A nanobody against a CheY-like chemotaxis protein

Target, a CheY-like chemotaxis protein from Rhodospirillales: MTRDDVDTLARPASGLEWRHRCGPAAQADRTESDRTESPRRGTQAAVRPLRLLIVEDETLAAEAVGMAAMDLGHIVCGTARTEEEAVAIAGRERPDVALMDVRLAGGDGIEAARRLRANYGIRSIFLSGYANHAIMARITETYPLGVVNKPYSLAQLKLALDLAARRLHGPRG

Starting nanobody, numbered sequentially along the chain: QVQLVESGGGLVQAGGSLRLSCAASGFTDDHYIMAWYRQAPGKEREWVAAIFRSNGATKYADSVKGRFTISRDNAKNTVYLQMNSLKPEDTAVYYCYVLSDGHYWGQGTQVTVSA

The predicted pose of the binder on its target:
């Protein structure tokens, strides 16, 4: 039973507690009547919120990216400090996307991403402070949704999340 | 250059109040998050409260809900932390934080709450 510090970071329109708000009910303003969810033409406000797992072992960094994700309109399902925590939380919360630090003190973020994809079909956006060719090759093999260089800006994170949302929720074609 | 200047810290008895200020200057972008963190002796720095530019929403750590209020004066680019019903465990250095085109930290202001 893990209490996550990030449960105090989320402020979606409906809820207060992280673990409760991460479930599908936290998106009650989405309608599933006769059609699939569609982005609006010509507006970024039409991008559907993502349910995110943050995988980051440094508390300050995890809180910063969590606040950024929420400011950008997304939902943070939890924060994992290790590869094993990431796999456990992902199985429980079933996020859409992992925001994955490449380096973890208690493990390997690239291996965590491989496990999330293999076990749950969850793909990752990597946060990388230094990305040489060998690291990029390993990242590419996980079929990532994106790579963001650290230190990131809000604009860079927004772009990566918007692109990931399109790939996951894109129009029916 | 972004500069963050905290003020308003000090010594106060338990049950008392303090108001922290963080004046921010040098921003060129309207999109940013302002937050307060704190670090008690021997502990990791922890998040306390945030105010989001995008919708004006506020968020608090559970340990301070109902006692602390974050607010913002957009005209002065200043964020405030009103701290009421202070407890000795609130003793810490309080840091202003801004995320915009980069990550910015203030120098910190000491808050000491005596029993």
């Amino acid at each position: 039973m893990t209490r996550d510090d990030v449960d105090t970071l989320a402020r979606p329109a409906s809820g207060l507690e992280w673990r409760h708000r991460c479930g599908p009910a936290a998106q009650a303003d989405r309608t599933e009547s006769d059609r699939t969810e569609s982005p609006r033409r010509g507006t970024q406000a039409a991008v559907r919120p993502l349910r995110l797992l943050i995988v980051e072992d440094e508390t300050l960094a995890a809180e910063a990216v969590g606040m950024a994700a929420m400011d950008l309109g997304h939902i943070v399902c939890g924060t994992a400090r290790t590869e094993e925590e990431a796999v456990a939380i992902a199985g429980r919360e079933r996020p859409d996307v992992a925001l994955m630090d490449v380096r973890l003190a208690g493990g390997d973020g690239i291996e965590a991403a491989r496990r999330l994809r293999a076990n749950y079909g969850i793909r990752s956006i990597f946060l990388s402070g230094y990305a040489n060719h060998a690291i990029m090759a390993r990242i590419t093999e996980t079929y990532p949704l994106g790579v963001v260089n650290k230190p990131y800006s809000l604009a860079q994170l927004k772009l990566a999340l918007d692109l990931a949302a399109r790939r996951l929720h894109g129009p029916r074609g | 250059q972004v500069q963050l200047v905290e003020s308003g810290g000090g010594l106060v008895q338990a049950g008392g109040s303090l108001r922290l200020s963080c004046a921010a200057s040098g921003f060129t972008d309207d999109h940013y998050i302002m937050a307060w963190y704190r670090q008690a002796p021997g502990k990791e720095r922890e998040w306390v409260a945030a105010i989001f530019r995008s919708n004006g929403a506020t968020k608090y750590a559970d340990s301070v809900k109902g006692r602390f209020t974050i607010s913002r004066d957009n005209a002065k680019n200043t964020v405030y932390l009103q701290m009421n019903s202070l407890k000795p465990e609130d003793t810490a250095v309080y840091y202003c934080y801004v995320l915009s085109d980069g990550h910015y930290w203030g120098q910190g202001t000491q808050v000491t709450v005596s029993a």

Every structure and outcome here is computed, with each swap's effect inferred from a predicted interface rather than measured.

Mutant 1. All told, the p.Leu99Ile variant is predicted to bind the target much more strongly than the starting design. In CDR3, leucine contacts target Leu154, while isoleucine also reaches target Ala64, so its branching may fit this nonpolar patch better. The binder shifts: its Tyr37 gains a hydrogen bond to target Glu63, and its Arg53 a salt bridge and backbone hydrogen bond to target Asp71. Binder Tyr37 leaves target Met67, and binder Arg45 leaves target Leu60. This mutant becomes the reference.

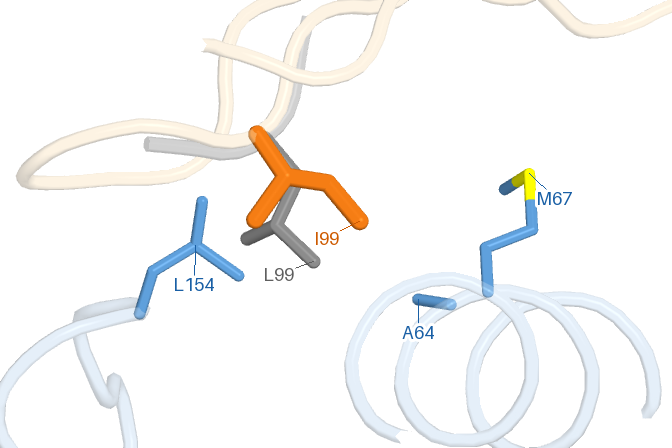
p.Leu99Ile near target Ala64, Met67 and Leu154, with the old binder laid onto the new pose, the old side chain gray, the new one orange and target residues blue. In every panel, a dashed line is a polar contact in that particular model; the text goes by what most predictions agree on, which may be fewer bonds.

Mutant 2. The p.Phe52Leu variant is thought to leave this binder far less able to bind the target. Phe52 in CDR2 lies across target Met67, Met70 and Asp71, whereas leucine keeps only Asp71 and the pose moves. The aromatic ring probably covers the two methionines in a way the smaller side chain cannot. Phe52 stays.

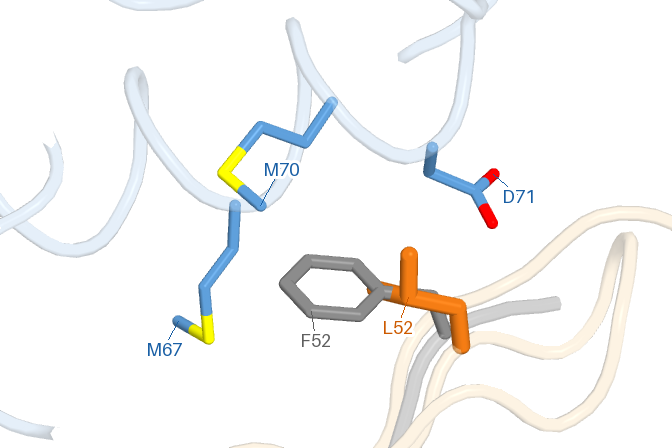
p.Phe52Leu near target Met67, Met70 and Asp71, with the old binder laid onto the new pose.

Mutant 3. With p.Phe52Trp/p.Ser100Glu, the modelled complex seems far more loosely bound. In the reference, Phe52 covers the target's methionines and Ser100 in CDR3 makes a backbone-to-backbone hydrogen bond with target Leu154. The mutant has no reliable placement on the target. The larger ring, the added charge or both could be responsible, and neither swap is kept.

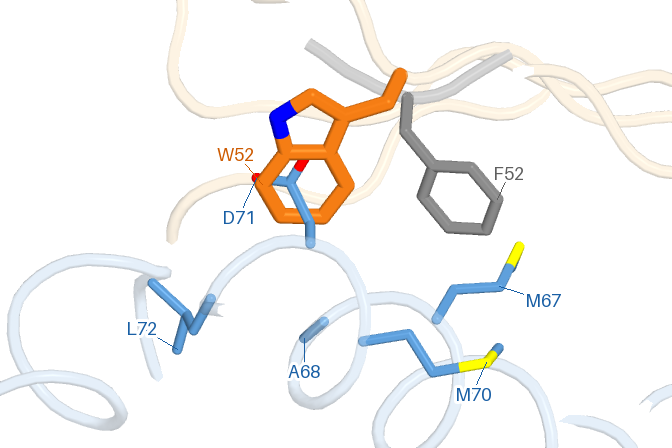
p.Phe52Trp near target Met67, Met70 and Asp71, laid onto the earlier design's pose.

Mutant 4. Assessed the p.Tyr97Lys/p.Asp101Ser variant; predicted verdict, strongly detrimental. Both positions are in CDR3, where Tyr97 rests against target Ala64 and Met67 and Asp101 only grazes target Ser153. No dependable pose emerges. Putting a charge against a nonpolar surface is the likelier cause, though this pair alone cannot establish it. The reference stands.

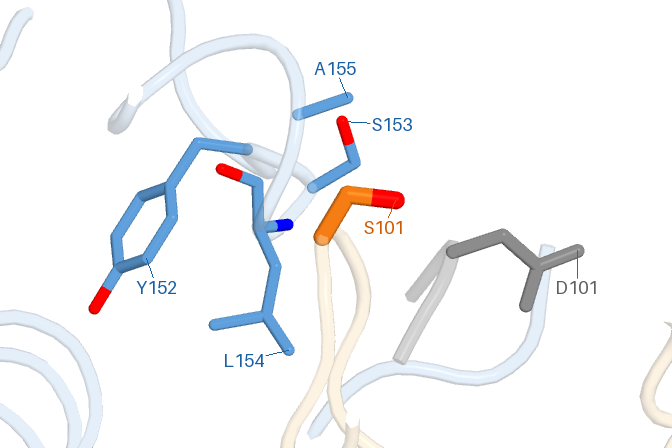
p.Asp101Ser near target Tyr152, Ser153 and Leu154, laid onto the earlier design's pose.

Mutant 5. For p.Ala35Thr/p.Tyr104Gln, predicted binding shows a large loss relative to the reference. Ala35 in CDR1 touches target Met67, while Tyr104 in CDR3 has no stable target contact. The mutant's position on the target is uncertain. Threonine may crowd the methionine, or losing the tyrosine may unsettle the loop. Both swaps are dropped.

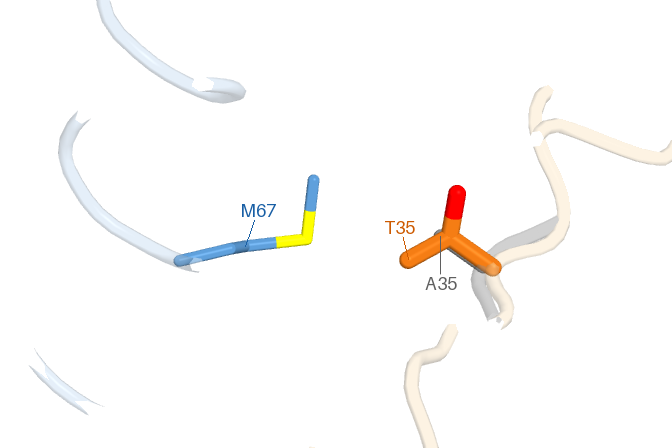
p.Ala35Thr beside target Met67, laid onto the earlier design's pose.

Mutant 6. All told, the p.Ile33His variant is expected to bind the target much more weakly. Ile33 in CDR1 sits among target Met67, Ala68, Asp71 and Leu154, and with histidine the complex cannot be modelled with confidence. A flat, polar ring is probably a poor substitute for a branched hydrocarbon in this mostly nonpolar niche. Ile33 stays.

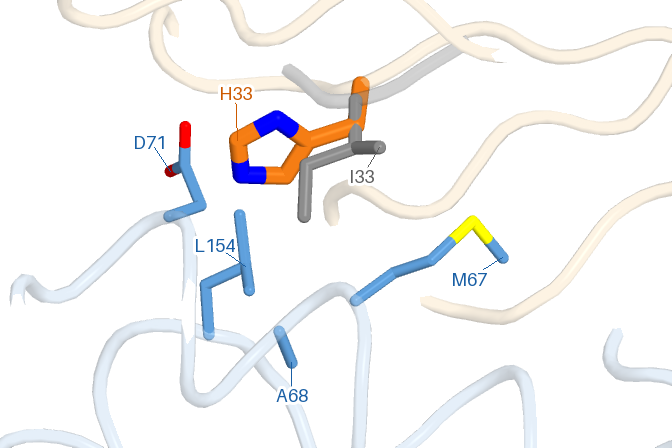
p.Ile33His near target Met67, Ala68, Asp71 and Leu154, laid onto the earlier design's pose.

Mutant 7. The p.Tyr97Lys variant is predicted to leave this binder far less able to bind the target. Again there is no reliable pose, so this swap is enough to account for mutant 4, and the effect of p.Asp101Ser remains unknown. Lysine removes the ring lying against target Ala64 and Met67 and probably brings a charge where it is costly to bury. Tyr97 stays.

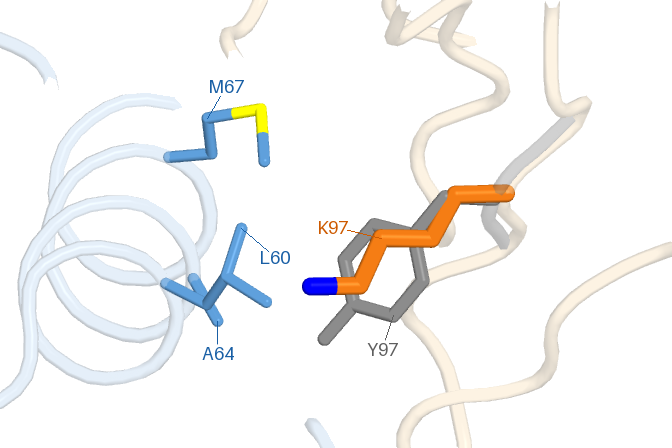
p.Tyr97Lys near target Leu60, Ala64 and Met67, laid onto the earlier design's pose.

Mutant 8. With p.Ser100Gly, the modelled complex seems more tightly bound. Glycine keeps serine's backbone hydrogen bond to target Leu154. The pose shifts, returning binder Arg45 to target Leu60 and breaking the hydrogen bond from binder Ser54 to the backbone of target Asp71. Glycine's conformational freedom may let CDR3 settle more comfortably. This mutant is the new reference.

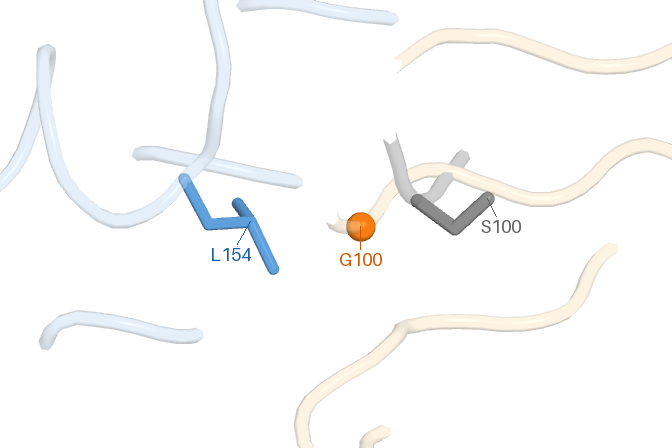
p.Ser100Gly beside target Leu154.

Mutant 9. Assessed the p.Gly100Glu variant; computed verdict, strongly detrimental. The backbone bond to target Leu154 survives and binder Ser54 regains its bond to target Asp71, while binder Ile99 loses contact with target Met67. These small changes hardly explain the size of the loss. With glycine ahead of both serine and glutamate, the loop may prefer no side chain here. Gly100 stays.

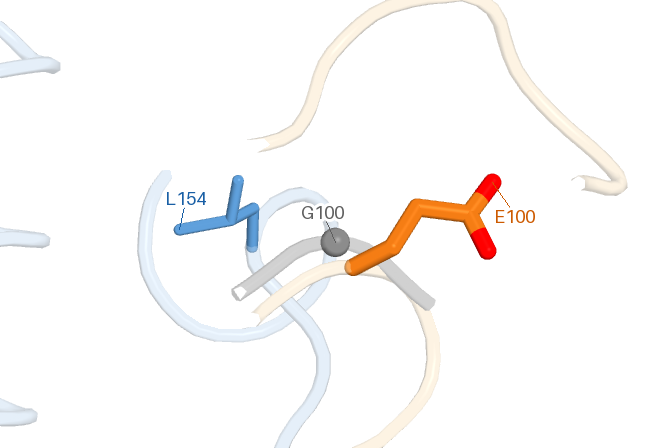
p.Gly100Glu beside target Leu154.

Mutant 10. For p.Asp30Ser/p.Met34Ala, predicted binding shows a gain over the reference. Neither CDR1 position holds a steady target contact, before or after. Elsewhere, binder Lys59 comes to rest against target Trp18 and Met70, and binder Ile99 leaves target Met67. The benefit is presumably indirect, perhaps through loop shape or the removal of a negative charge, and cannot be assigned to either swap. Both enter the reference.

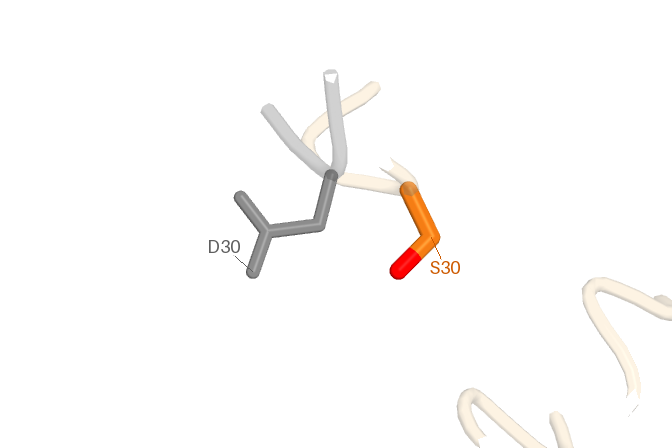
p.Asp30Ser, with no target residue close enough to be drawn.

Mutant 11. All told, the p.His103Val variant is predicted to bind the target much more weakly. His103 in CDR3 leans against target Tyr152 and hydrogen-bonds to its backbone. Valine, shorter and without a polar group, makes only glancing contact, which likely explains the loss. Target Met67 also exchanges its contact with binder Ile33 for one with binder Ile99. His103 stays.

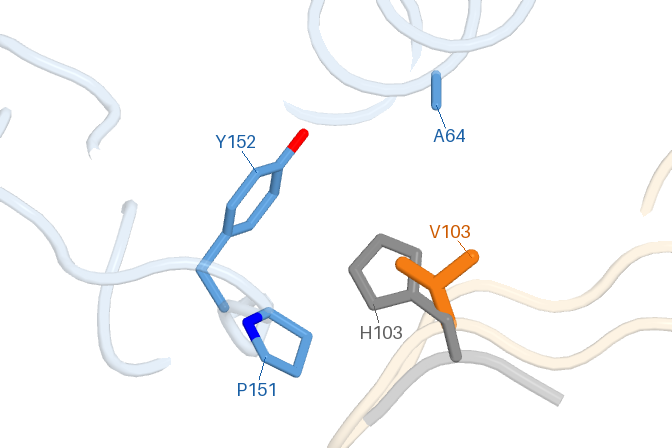
p.His103Val near target Ala64, Pro151 and Tyr152.

Mutant 12. The p.Lys59Leu variant is thought to leave this binder about as able to bind the target as the reference. In CDR2, lysine lies against target Trp18 and Met70, while leucine merely brushes Met70. Binder Trp47 also loses target Leu16. These contacts therefore appear dispensable, which cautions against crediting them for the gain in mutant 10. The reference keeps Lys59.

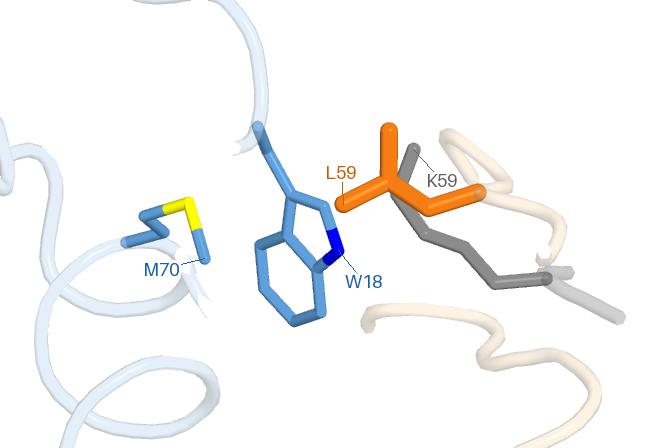
p.Lys59Leu near target Trp18 and Met70.

Mutant 13. With p.Ser54Ile, the modelled complex seems about as tightly bound. Serine and isoleucine at this CDR2 position both just skim target Asp71. The serine's earlier hydrogen bonding is already absent from the reference, so there is probably little to lose, and the extra hydrocarbon finds no new partner. Ser54 is retained.

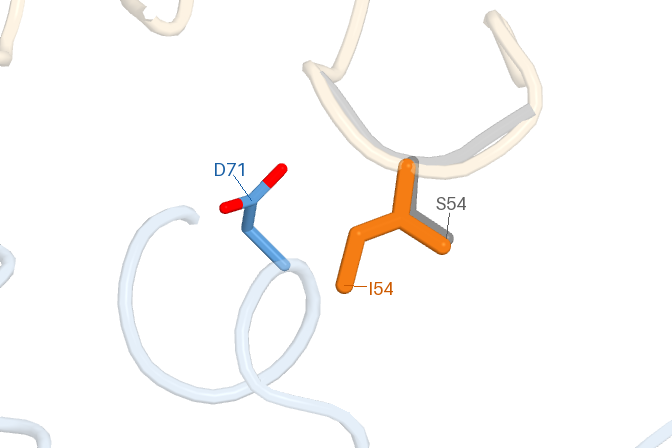
p.Ser54Ile beside target Asp71, with the old binder laid onto the new pose.

Mutant 14. Assessed the p.Phe52Ile variant; predicted verdict, strongly detrimental. Like leucine, isoleucine keeps target Asp71 but gives up Met67 and Met70. As the pose moves, binder Tyr37 loses its hydrogen bond to target Glu63, and binder Arg53 its backbone bond and packing with Asp71. New contacts from binder His31 to target Leu154 and binder Ile99 to target Tyr152 evidently do not compensate. Hydrophobicity alone seems insufficient here, and Phe52 stays.

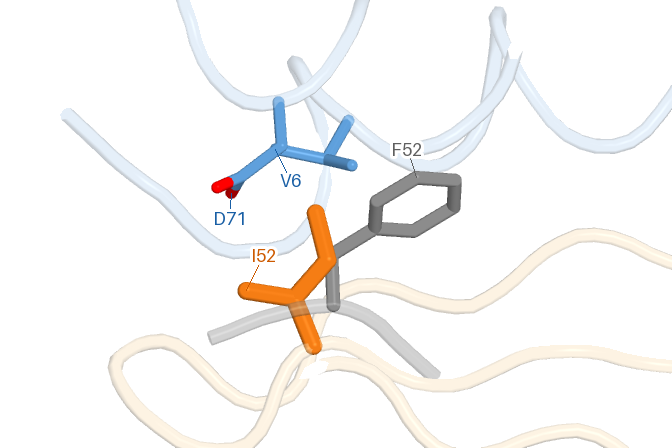
p.Phe52Ile near target Val6 and Asp71, with the old binder laid onto the new pose.

Mutant 15. For p.Tyr97Arg, computed binding shows a large loss relative to the reference. Tyrosine's contacts with target Ala64 and Met67 give way to a complex with no trustworthy pose. Arginine has a flat end group, yet fares as lysine does, suggesting that this surface wants an uncharged ring. The reference is unchanged.

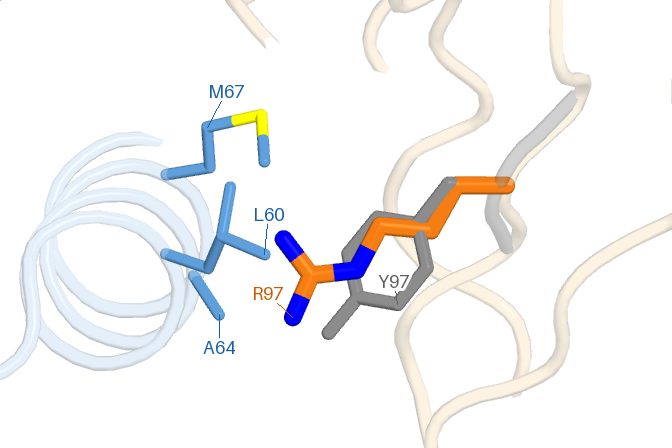
p.Tyr97Arg near target Leu60, Ala64 and Met67, laid onto the earlier design's pose.

Mutant 16. All told, the p.Ile33Tyr/p.Phe52Gln variant is expected to bind the target much more weakly. Both original residues contact target Met67 and Asp71, and without them the binder cannot be placed reliably. Tyrosine may be too bulky and glutamine too polar, but their effects cannot be separated. Neither is kept.

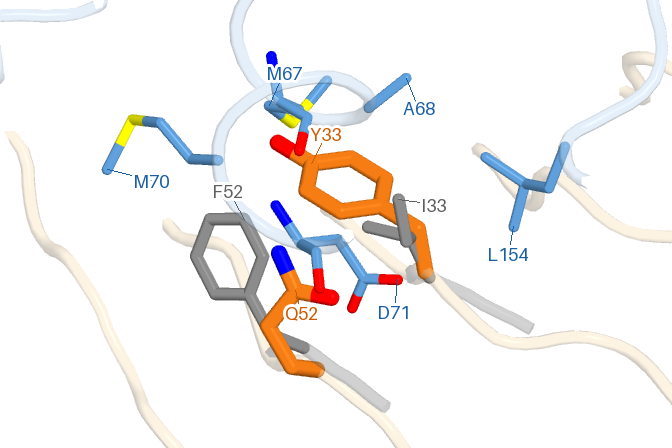
p.Ile33Tyr/p.Phe52Gln near target Met67, Ala68, Met70, Asp71 and Leu154, laid onto the earlier design's pose.

The best design overall is mutant 10, carrying p.Asp30Ser/p.Met34Ala/p.Leu99Ile/p.Ser100Gly. Its interface is modelled with confidence, and it is predicted to bind far better than the starting design.

Final sequence: QVQLVESGGGLVQAGGSLRLSCAASGFTDSHYIAAWYRQAPGKEREWVAAIFRSNGATKYADSVKGRFTISRDNAKNTVYLQMNSLKPEDTAVYYCYVIGDGHYWGQGTQVTVSA

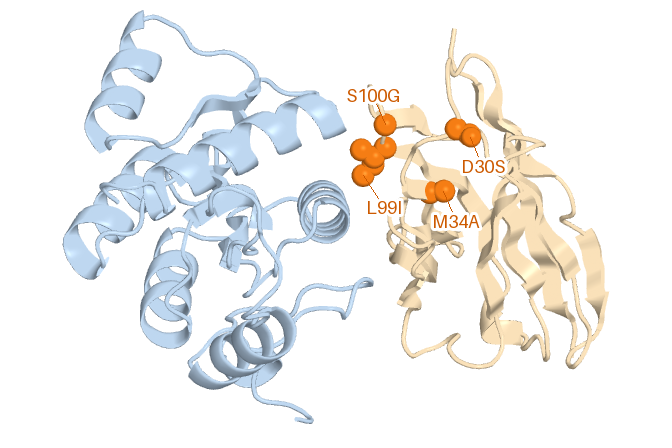
The whole final complex, with the target pale blue, the binder pale orange and side chains that differ from the start as orange spheres.

The predictions favor a binder that closely covers the target's helical patch of Ala64, Met67, Ala68 and Met70, along with nearby Leu154. On the binder, that means branched aliphatic side chains at Ile33 and Ile99, aromatic rings at Phe52 and Tyr97, and possibly a small residue at Ala35.

Around that core, the favored design makes polar contacts. Binder His103 bonds to the backbone of target Tyr152, and Gly100 to the backbone of target Leu154. Binder Tyr37 pairs with target Glu63 and binder Arg53 with target Asp71, though neither binder position is tested directly. Binder positions 54 and 59 each tolerate the one swap tried, and Ser30 with Ala34 helps as a pair.

The predictions argue against positive charge at binder position 97, smaller aliphatic residues at 52, histidine at 33, glutamate at 100 and valine at 103.